# Shaping a minibinder against magnesium chelatase subunit ChlI

The binder covers a surface of ChlI with three parts: an exposed β-strand edge, a helical face beside it, and a hydrophobic groove. The target comes from candidate phyla bacteria, and the sequence shown may be one domain of the protein.

Target sequence: MPAKIFSAAINGLWARPVEVEVDLSPGLHSFNIVGLPDKAVEESKERVSAAIKNSGATPPGRKNKRLTVNLAPADLKKQGPAYDLPIALGYLLASGQTNFDANGKIFVGELALDGSLRPVKGVIAIGLMAKENGFKTVIVPKINTADGSHRRGELKPTFTAP

Starting 88-residue minibinder: QSPSYRIIRDPRSGTITVEAEDPDDAAEAAEQVAEEEEEDDDEEVYTHGLMSLVELLQVPPSERRIVERADGRYVYSPDGVLLGRISQ

The two are predicted to dock like this:
Amino acid sequence: MPAKIFSAAINGLWARPVEVEVDLSPGLHSFNIVGLPDKAVEESKERVSAAIKNSGATPPGRKNKRLTVNLAPADLKKQGPAYDLPIALGYLLASGQTNFDANGKIFVGELALDGSLRPVKGVIAIGLMAKENGFKTVIVPKINTADGSHRRGELKPTFTAP
Amino acid sequence: QSPSYRIIRDPRSGTITVEAEDPDDAAEAAEQVAEEEEEDDDEEVYTHGLMSLVELLQVPPSERRIVERADGRYVYSPDGVLLGRISQ
Repeated sequence: MPAKIFSAAINGLWARPVEVEVDLSPGLHSFNIVGLPDKAVEESKERVSAAIKNSGATPPGRKNKRLTVNLAPADLKKQGPAYDLPIALGYLLASGQTNFDANGKIFVGELALDGSLRPVKGVIAIGLMAKENGFKTVIVPKINTADGSHRRGELKPTFTAP
Repeated sequence: QSPSYRIIRDPRSGTITVEAEDPDDAAEAAEQVAEEEEEDDDEEVYTHGLMSLVELLQVPPSERRIVERADGRYVYSPDGVLLGRISQ
């Protein structure tokens, strides 16, 4: 069964929903993205594969599986690297490596090769689209350097658990 | 009385999760988060953020433990794993 993850196409002023469908089926190793991807979206194949591997999960290409990613609707241009996150999550769901409820959630994010998440822009547009389309949860990377301790994206954990 | 939405910041993944009961509330929370969007484009990157986000997603809201501290509210899994910090 294909995994379905909602994301957004952002054009600076507003956003429209994009359904990211990820299917993993038996066959020769392949990783295909369809649905009007641009160059940055095609490059997601490399970033997602590396990010999953370097995060300690099983990347695409470890077994005889055909990975197909469809970005719907087909007539909407998809630009930029922010589909990395929904593609990666869809793959993890489709491959059985995780099990979470994606319903009602919007996922937008770029993945670095090491599995870290890069911030996104256009959060207001995403929020307005979520309102218009009934999404209740928006997942966006946003880095907060509360004490200004560094600028390289390393998070210093604050832990007070028992 | 709890707010009608939550903004969860996961220090391991660098993600911000907005959870709301109503789409109108999700839009309001996104406006609050978006005020940080005006910061520069050389944003910091967190190692292994993807799987930390997966850990948060795997724990339904009803199973999360919320711990109040002077500097915020922190979210834990039932197993004691830190999932994020609530800010608002």

Every structure and outcome here reflects a computational model's view of the interface, not a laboratory measurement.

The binder's second strand pairs with target residues Lys136 to Lys142, and its first helix lies along target Val123 to Lys131. A loop leads to its second helix, which sets Leu50, Leu53 and Leu57 in the groove. Each mutant is built from, and compared with, the baseline, the best design so far. Residues belong to the binder unless assigned to the target.

## The hydrophobic groove

Carrying Glu44→Lys and Leu53→Arg, the binder forms a weaker predicted interaction than the baseline. Originally, loop residue Glu44 rests against target Ile143, and Leu53 against target Leu85 and Ile139. The mutant cannot be placed reliably. Burying arginine's charge is a plausible cost, though the loop's charge reversal may contribute.

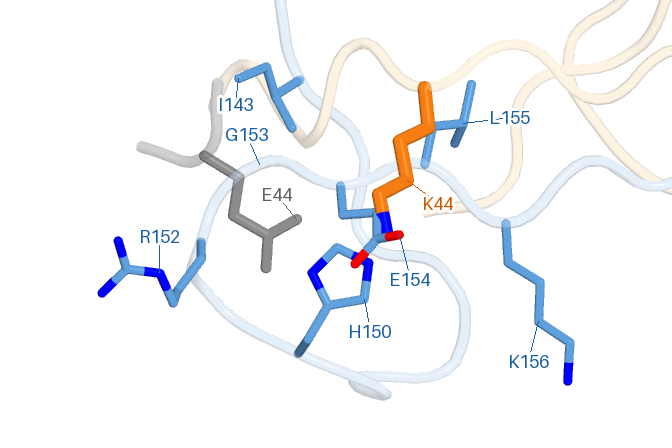
Glu44→Lys, overlaid on the baseline pose near target Ile143 and Arg152, with the old side chain gray, the new orange and target residues blue. Throughout, dashed lines are the polar contacts of just the one model drawn; the text goes by what most predictions agree on, which may be fewer bonds.

Glu44→Leu with Leu53→Trp is a probable impairment. The same contacts are at stake, and again no dependable arrangement emerges. Tryptophan is hydrophobic but may be too bulky here; its effect cannot be separated from the loop change.

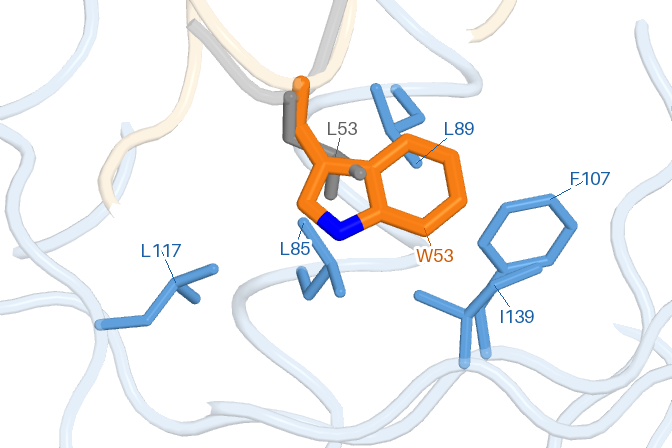
Leu53→Trp among target Leu85, Leu89 and Ile139.

Once Val18→Tyr, Ala26→Ser, Val54→Thr and Leu57→Ile are introduced, predicted binding weakens. In the baseline, Val18 pairs with target Val138, Ala26 meets target Lys136, Val54 meets target Thr98, and Leu57 nestles among target Leu89, Phe100, Lys105 and Phe107. With all three surfaces affected and the mutant's placement uncertain, no single cause stands out.

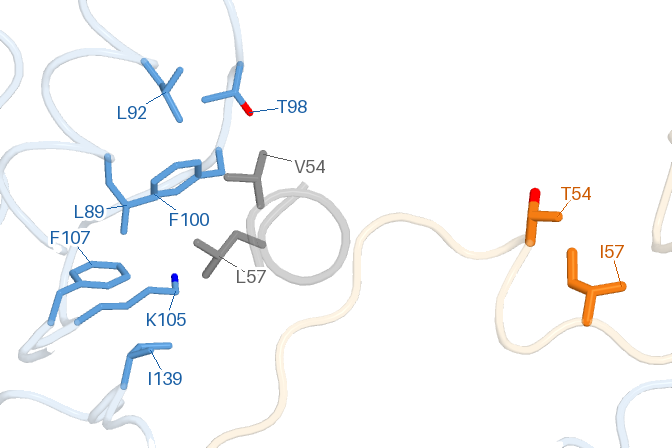
Leu57→Ile and Val54→Thr, overlaid on the baseline pose near target Leu89, Thr98 and Phe100.

With Gly14→Arg, Ala30→Tyr, Asp41→Ser and Leu57→Pro, the modelled interaction is far weaker, and its geometry is unresolved. Beforehand, Gly14 pairs with target Lys142, Ala30 grazes target Val123 and Gly127, and Asp41 has no regular partner. Proline lacks the amide hydrogen that helices use, so it may distort the second helix, although the bulk added elsewhere could also interfere.

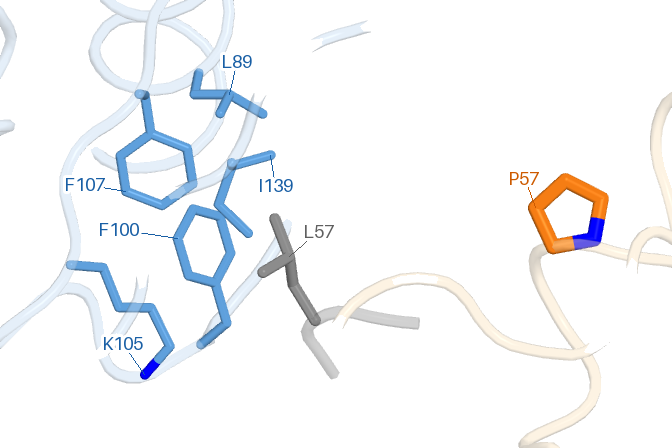
Leu57→Pro, overlaid on the baseline pose near target Leu89, Phe100 and Phe107.

## The connecting loop and its flanking helices

Asp42→Glu with Glu43→Gln is predicted to make little difference. Of these loop residues, only Glu43 brushes the target, at Ile143, and neither replacement finds a lasting partner. The binder shifts and sheds some packing elsewhere, apparently at little cost.

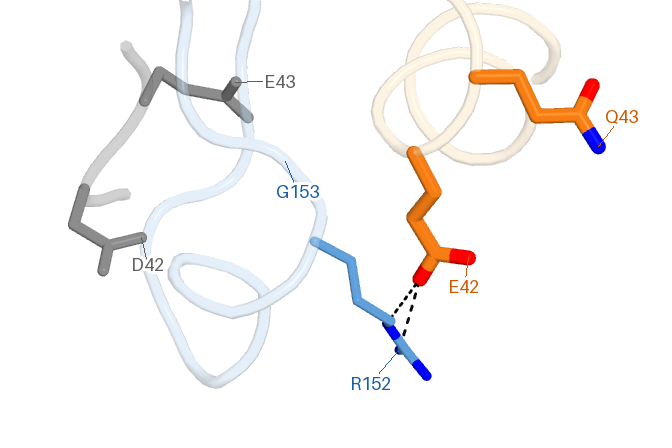
Asp42→Glu and Glu43→Gln near target Arg152 and Gly153, with the baseline overlaid on the new pose.

After Glu36→Val and Leu50→Phe, computed binding is neither tighter nor weaker. Leu50 sits among target Ile52, Ala88, Leu92 and Leu111. Phenylalanine keeps the backbone hydrogen bond to target Gly115 and reaches further, to target Leu85, Leu89 and Leu117. Position 36 loses its hydrogen bond to target Lys142 and some packing elsewhere lapses, so gains and losses may cancel.

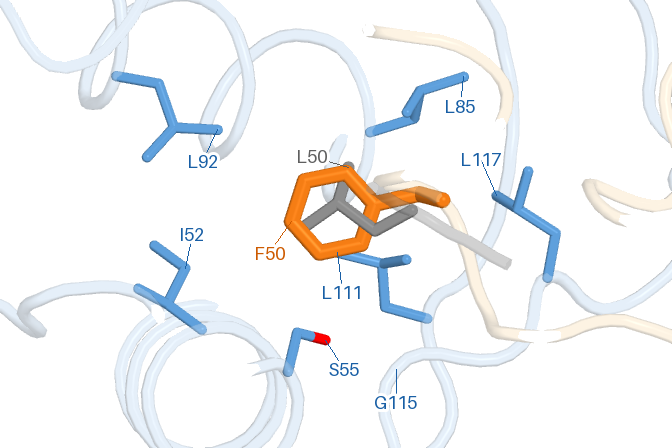
Leu50→Phe among target Ile52, Leu85, Leu92 and Leu111.

Carrying Pro23→Gly, Glu36→Asp, Val45→Pro and Gln58→Asn, the binder roughly matches the baseline's predicted affinity. Glycine loosens the first helix's contact with target Lys131 and Gly134, Asp36 lets go of target Lys142, and Pro45 loses a glancing contact with target Arg152. Asn58, a shorter amide, preserves the hydrogen bond to target Thr98.

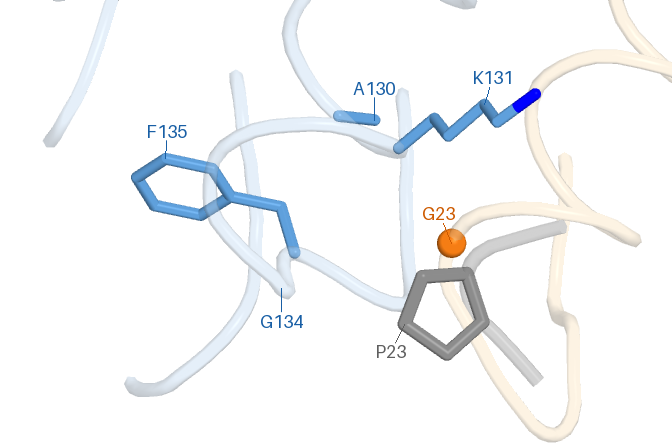
Pro23→Gly beside target Lys131 and Gly134.

Leu50→Ala with Leu57→Ile is a probable impairment, and a large one. Both leucines occupy the groove, and without them the binder has no well-defined position. Alanine presumably leaves a cavity, while β-branched isoleucine may fit poorly. Neither change is tested alone.

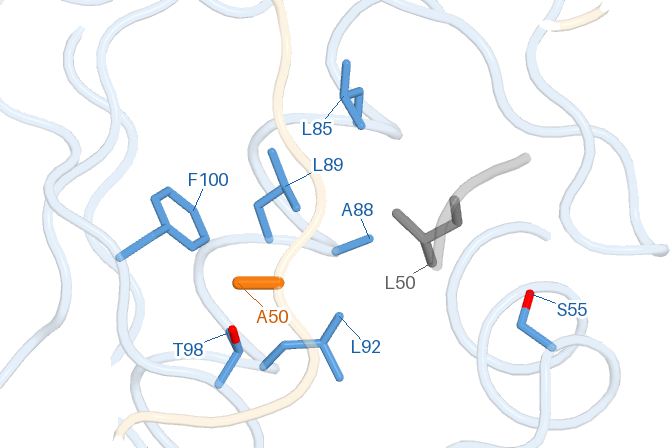
Leu50→Ala, overlaid on the baseline pose near target Ala88, Leu89 and Leu92.

Once Glu36→Ile and Tyr46→Leu are introduced, expected affinity stays about level. Hydrogen bonds to target Lys142 and Ser116 disappear, along with tyrosine's packing against target Ile143. The binder shifts, bringing His48 against target Ser55, which may partly compensate.

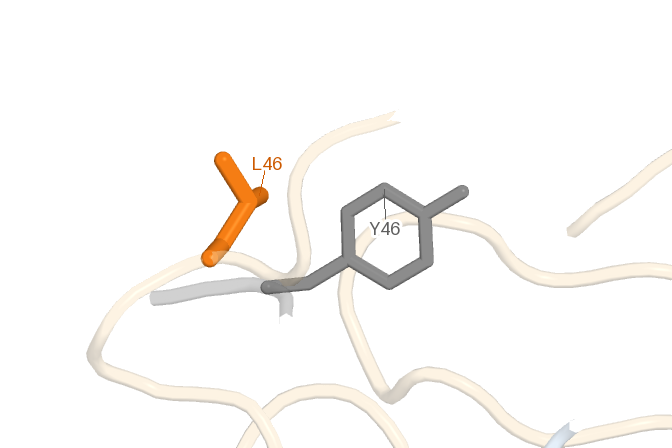
Tyr46→Leu, with the baseline overlaid on the new pose and no target residue near enough to draw.

With Glu37→Thr and Arg69→Asn, the predicted interaction is about as strong as the baseline's. Glu37 skims target Val123 and Lys142, whereas threonine settles against target Ile143. Position 69, in the third strand, gains only a faint contact with target Thr160. The starting design remains the baseline.

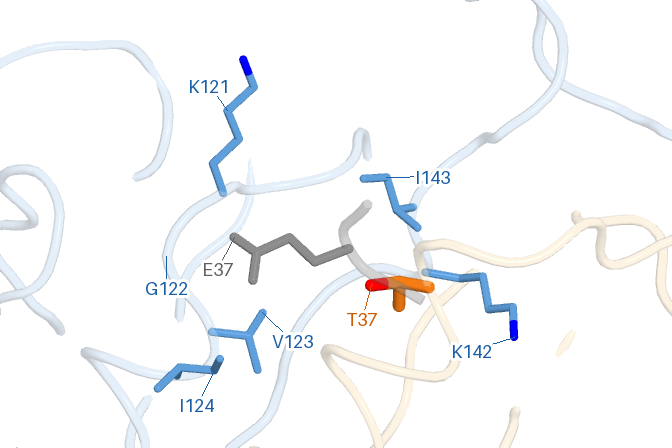
Glu37→Thr near target Val123, Lys142 and Ile143.

## The paired strands

Thr15→Val with Ala20→Val is a probable improvement, and both changes enter the baseline. Position 15 still lies against target Leu117, with a methyl replacing its hydroxyl. Val20 retains backbone pairing with target Lys136 and adds packing there. The first helix resettles, bringing Ala26 against target Ala130 and Lys131, and Ala27 against target Leu128. Valine's nonpolar surface and preference for strands could help at either site.

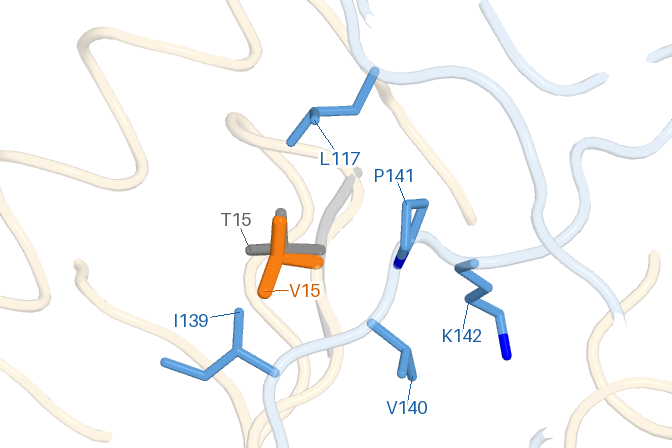
Thr15→Val beside target Leu117 and Ile139.

Once Arg9→Leu, Gly14→Ile, Val20→Phe and Asp40→Glu are introduced, modelled binding weakens. Target Lys142 is relieved of Arg9's like charge but loses a salt bridge with Asp40. Positions 14 and 20 give up their backbone hydrogen bonds to target Lys142 and Lys136, suggesting that the larger side chains fray both ends of the pairing.

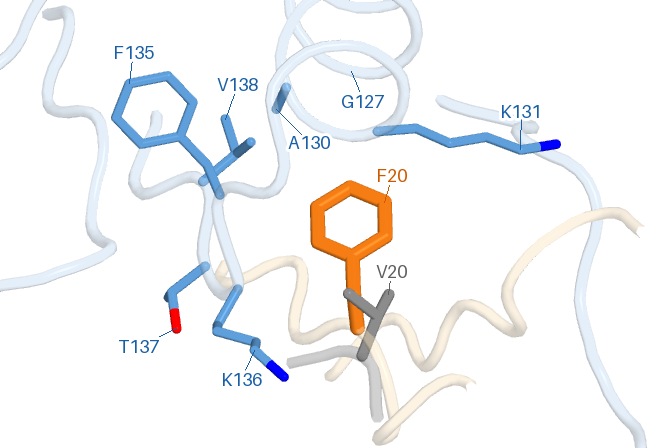
Val20→Phe near target Ala130, Lys136 and Val138.

## Along the binder's two helices

Carrying Glu31→Gln and Asp42→Leu, the binder forms a far weaker predicted interaction. Position 31 loses its light touch on target Ile124. The binder docks differently, with the formerly free position 42 against target Gly127, Ala130, Lys131 and the neighbouring strand. An exposed leucine may compete for the surface that the first helix normally covers.

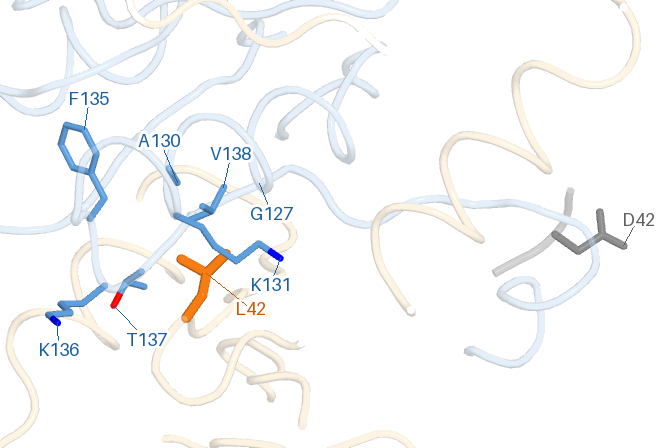
Asp42→Leu near target Ala130, Lys131 and Val138, with the baseline overlaid on the new pose.

Glu43→Tyr with Leu53→Met is predicted to be a severe impairment, and yields no trustworthy complex. Glu43 has no persistent partner in this baseline, which casts suspicion on position 53. Flexible methionine may not reproduce leucine's fit against target Leu85 and Ile139, though the tyrosine could also matter.

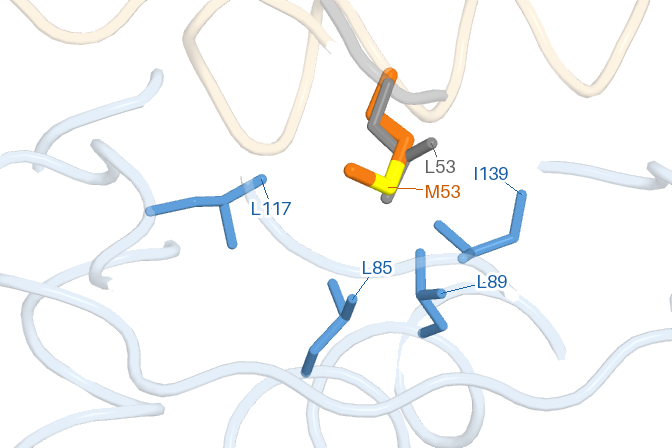
Leu53→Met among target Leu85, Leu117 and Ile139.

After Thr17→Ile, Ala30→Met, Asp40→Ala and Thr47→Val, computed binding is tighter, and all four changes are carried forward. Ala30 rests against target Val123, while methionine also reaches target Gly127 and Val138, plausibly filling space between helix and strand. Ile17 offers target Ile139 a more hydrophobic neighbour, and Glu37 gains a hydrogen bond to the backbone of target Ile143. Position 47 remains unengaged, and Asp40's salt bridge to target Lys142 appears dispensable.

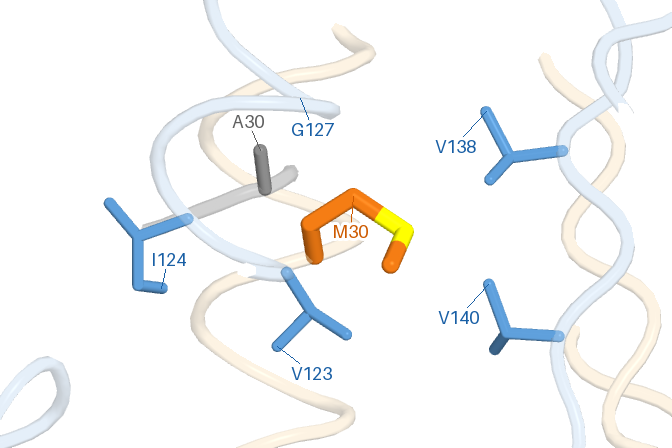
Ala30→Met beside target Val123, Gly127 and Val138.

With Glu19→Tyr, Ala34→Arg, Glu38→Phe and Gly49→Asn, the expected interaction is far weaker. In the baseline, Glu38 leans on target His150, while the others make light contacts: Glu19 with target Lys136 and Thr137, Ala34 with target Ile124 and Ile143, and Gly49 with target Gly115 and Ser116. The mutant's placement is too uncertain for contacts to explain the loss.

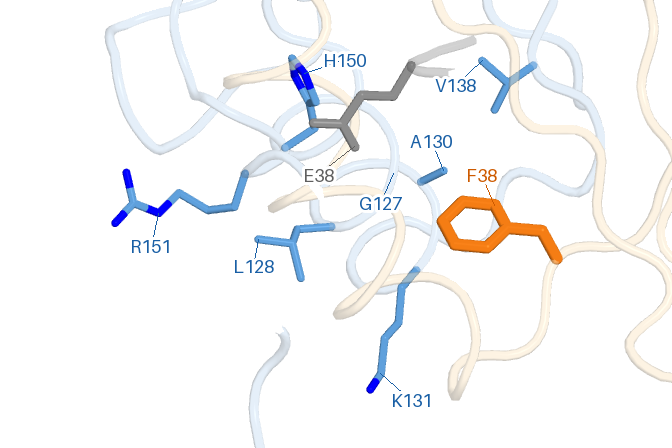
Glu38→Phe, overlaid on the baseline pose near target Leu128, His150 and Arg151.

Ala34→Val with Gln58→Glu is a probable improvement, and both changes are kept. Where alanine makes only slight contact, valine fits against target Ile124, His150 and Arg151. One turn along, Glu38 gains a salt bridge to target Arg151 and packing against target Thr145. Glu58 maintains the hydrogen bond to target Thr98. The contacts point toward Val34, but no mutant isolates it.

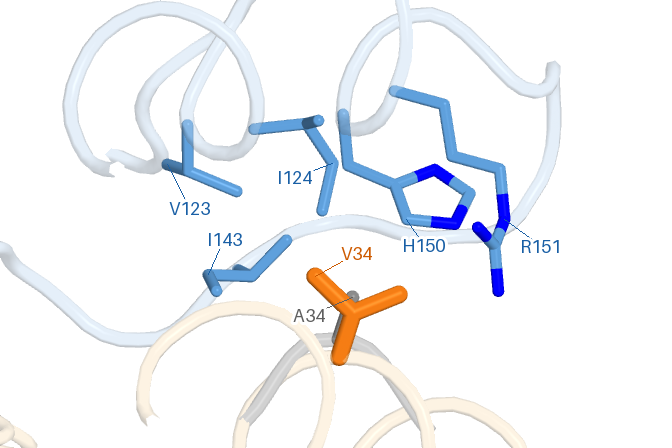
Ala34→Val beside target Ile124, His150 and Arg151.

## The interface as a whole

This last mutant is the best design overall, predicted to bind far better than the start, in a confidently modelled complex. It combines Thr15→Val, Thr17→Ile, Ala20→Val, Ala30→Met, Ala34→Val, Asp40→Ala, Thr47→Val and Gln58→Glu.

Final sequence: QSPSYRIIRDPRSGVIIVEVEDPDDAAEAMEQVVEEEEEADDEEVYVHGLMSLVELLEVPPSERRIVERADGRYVYSPDGVLLGRISQ

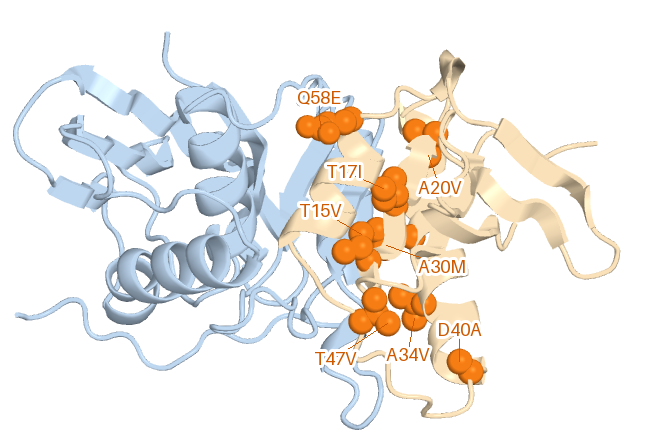
The final complex, with the target pale blue, the binder pale orange and side chains that differ from the start as orange spheres.

Along the target's strand edge, the predictions favor intact backbone pairing from Gly14 to Val20, with β-branched hydrophobic residues at 15, 17 and 20. On the helical face, they favor designs with a long nonpolar side chain at 30 and a compact one at 34, followed by Glu37 and Glu38 opposite target Lys142 and Arg151. In the groove, they favor leucine at 50, 53 and 57, with phenylalanine tolerated at 50, and a hydrogen-bonding side chain at 58.

Because the changes come in groups, the cautions are provisional. The predictions favor avoiding substitutions at Leu53 and Leu57, a small residue at 50, bulky residues at the ends of the paired strand, and an exposed hydrophobic residue at loop position 42.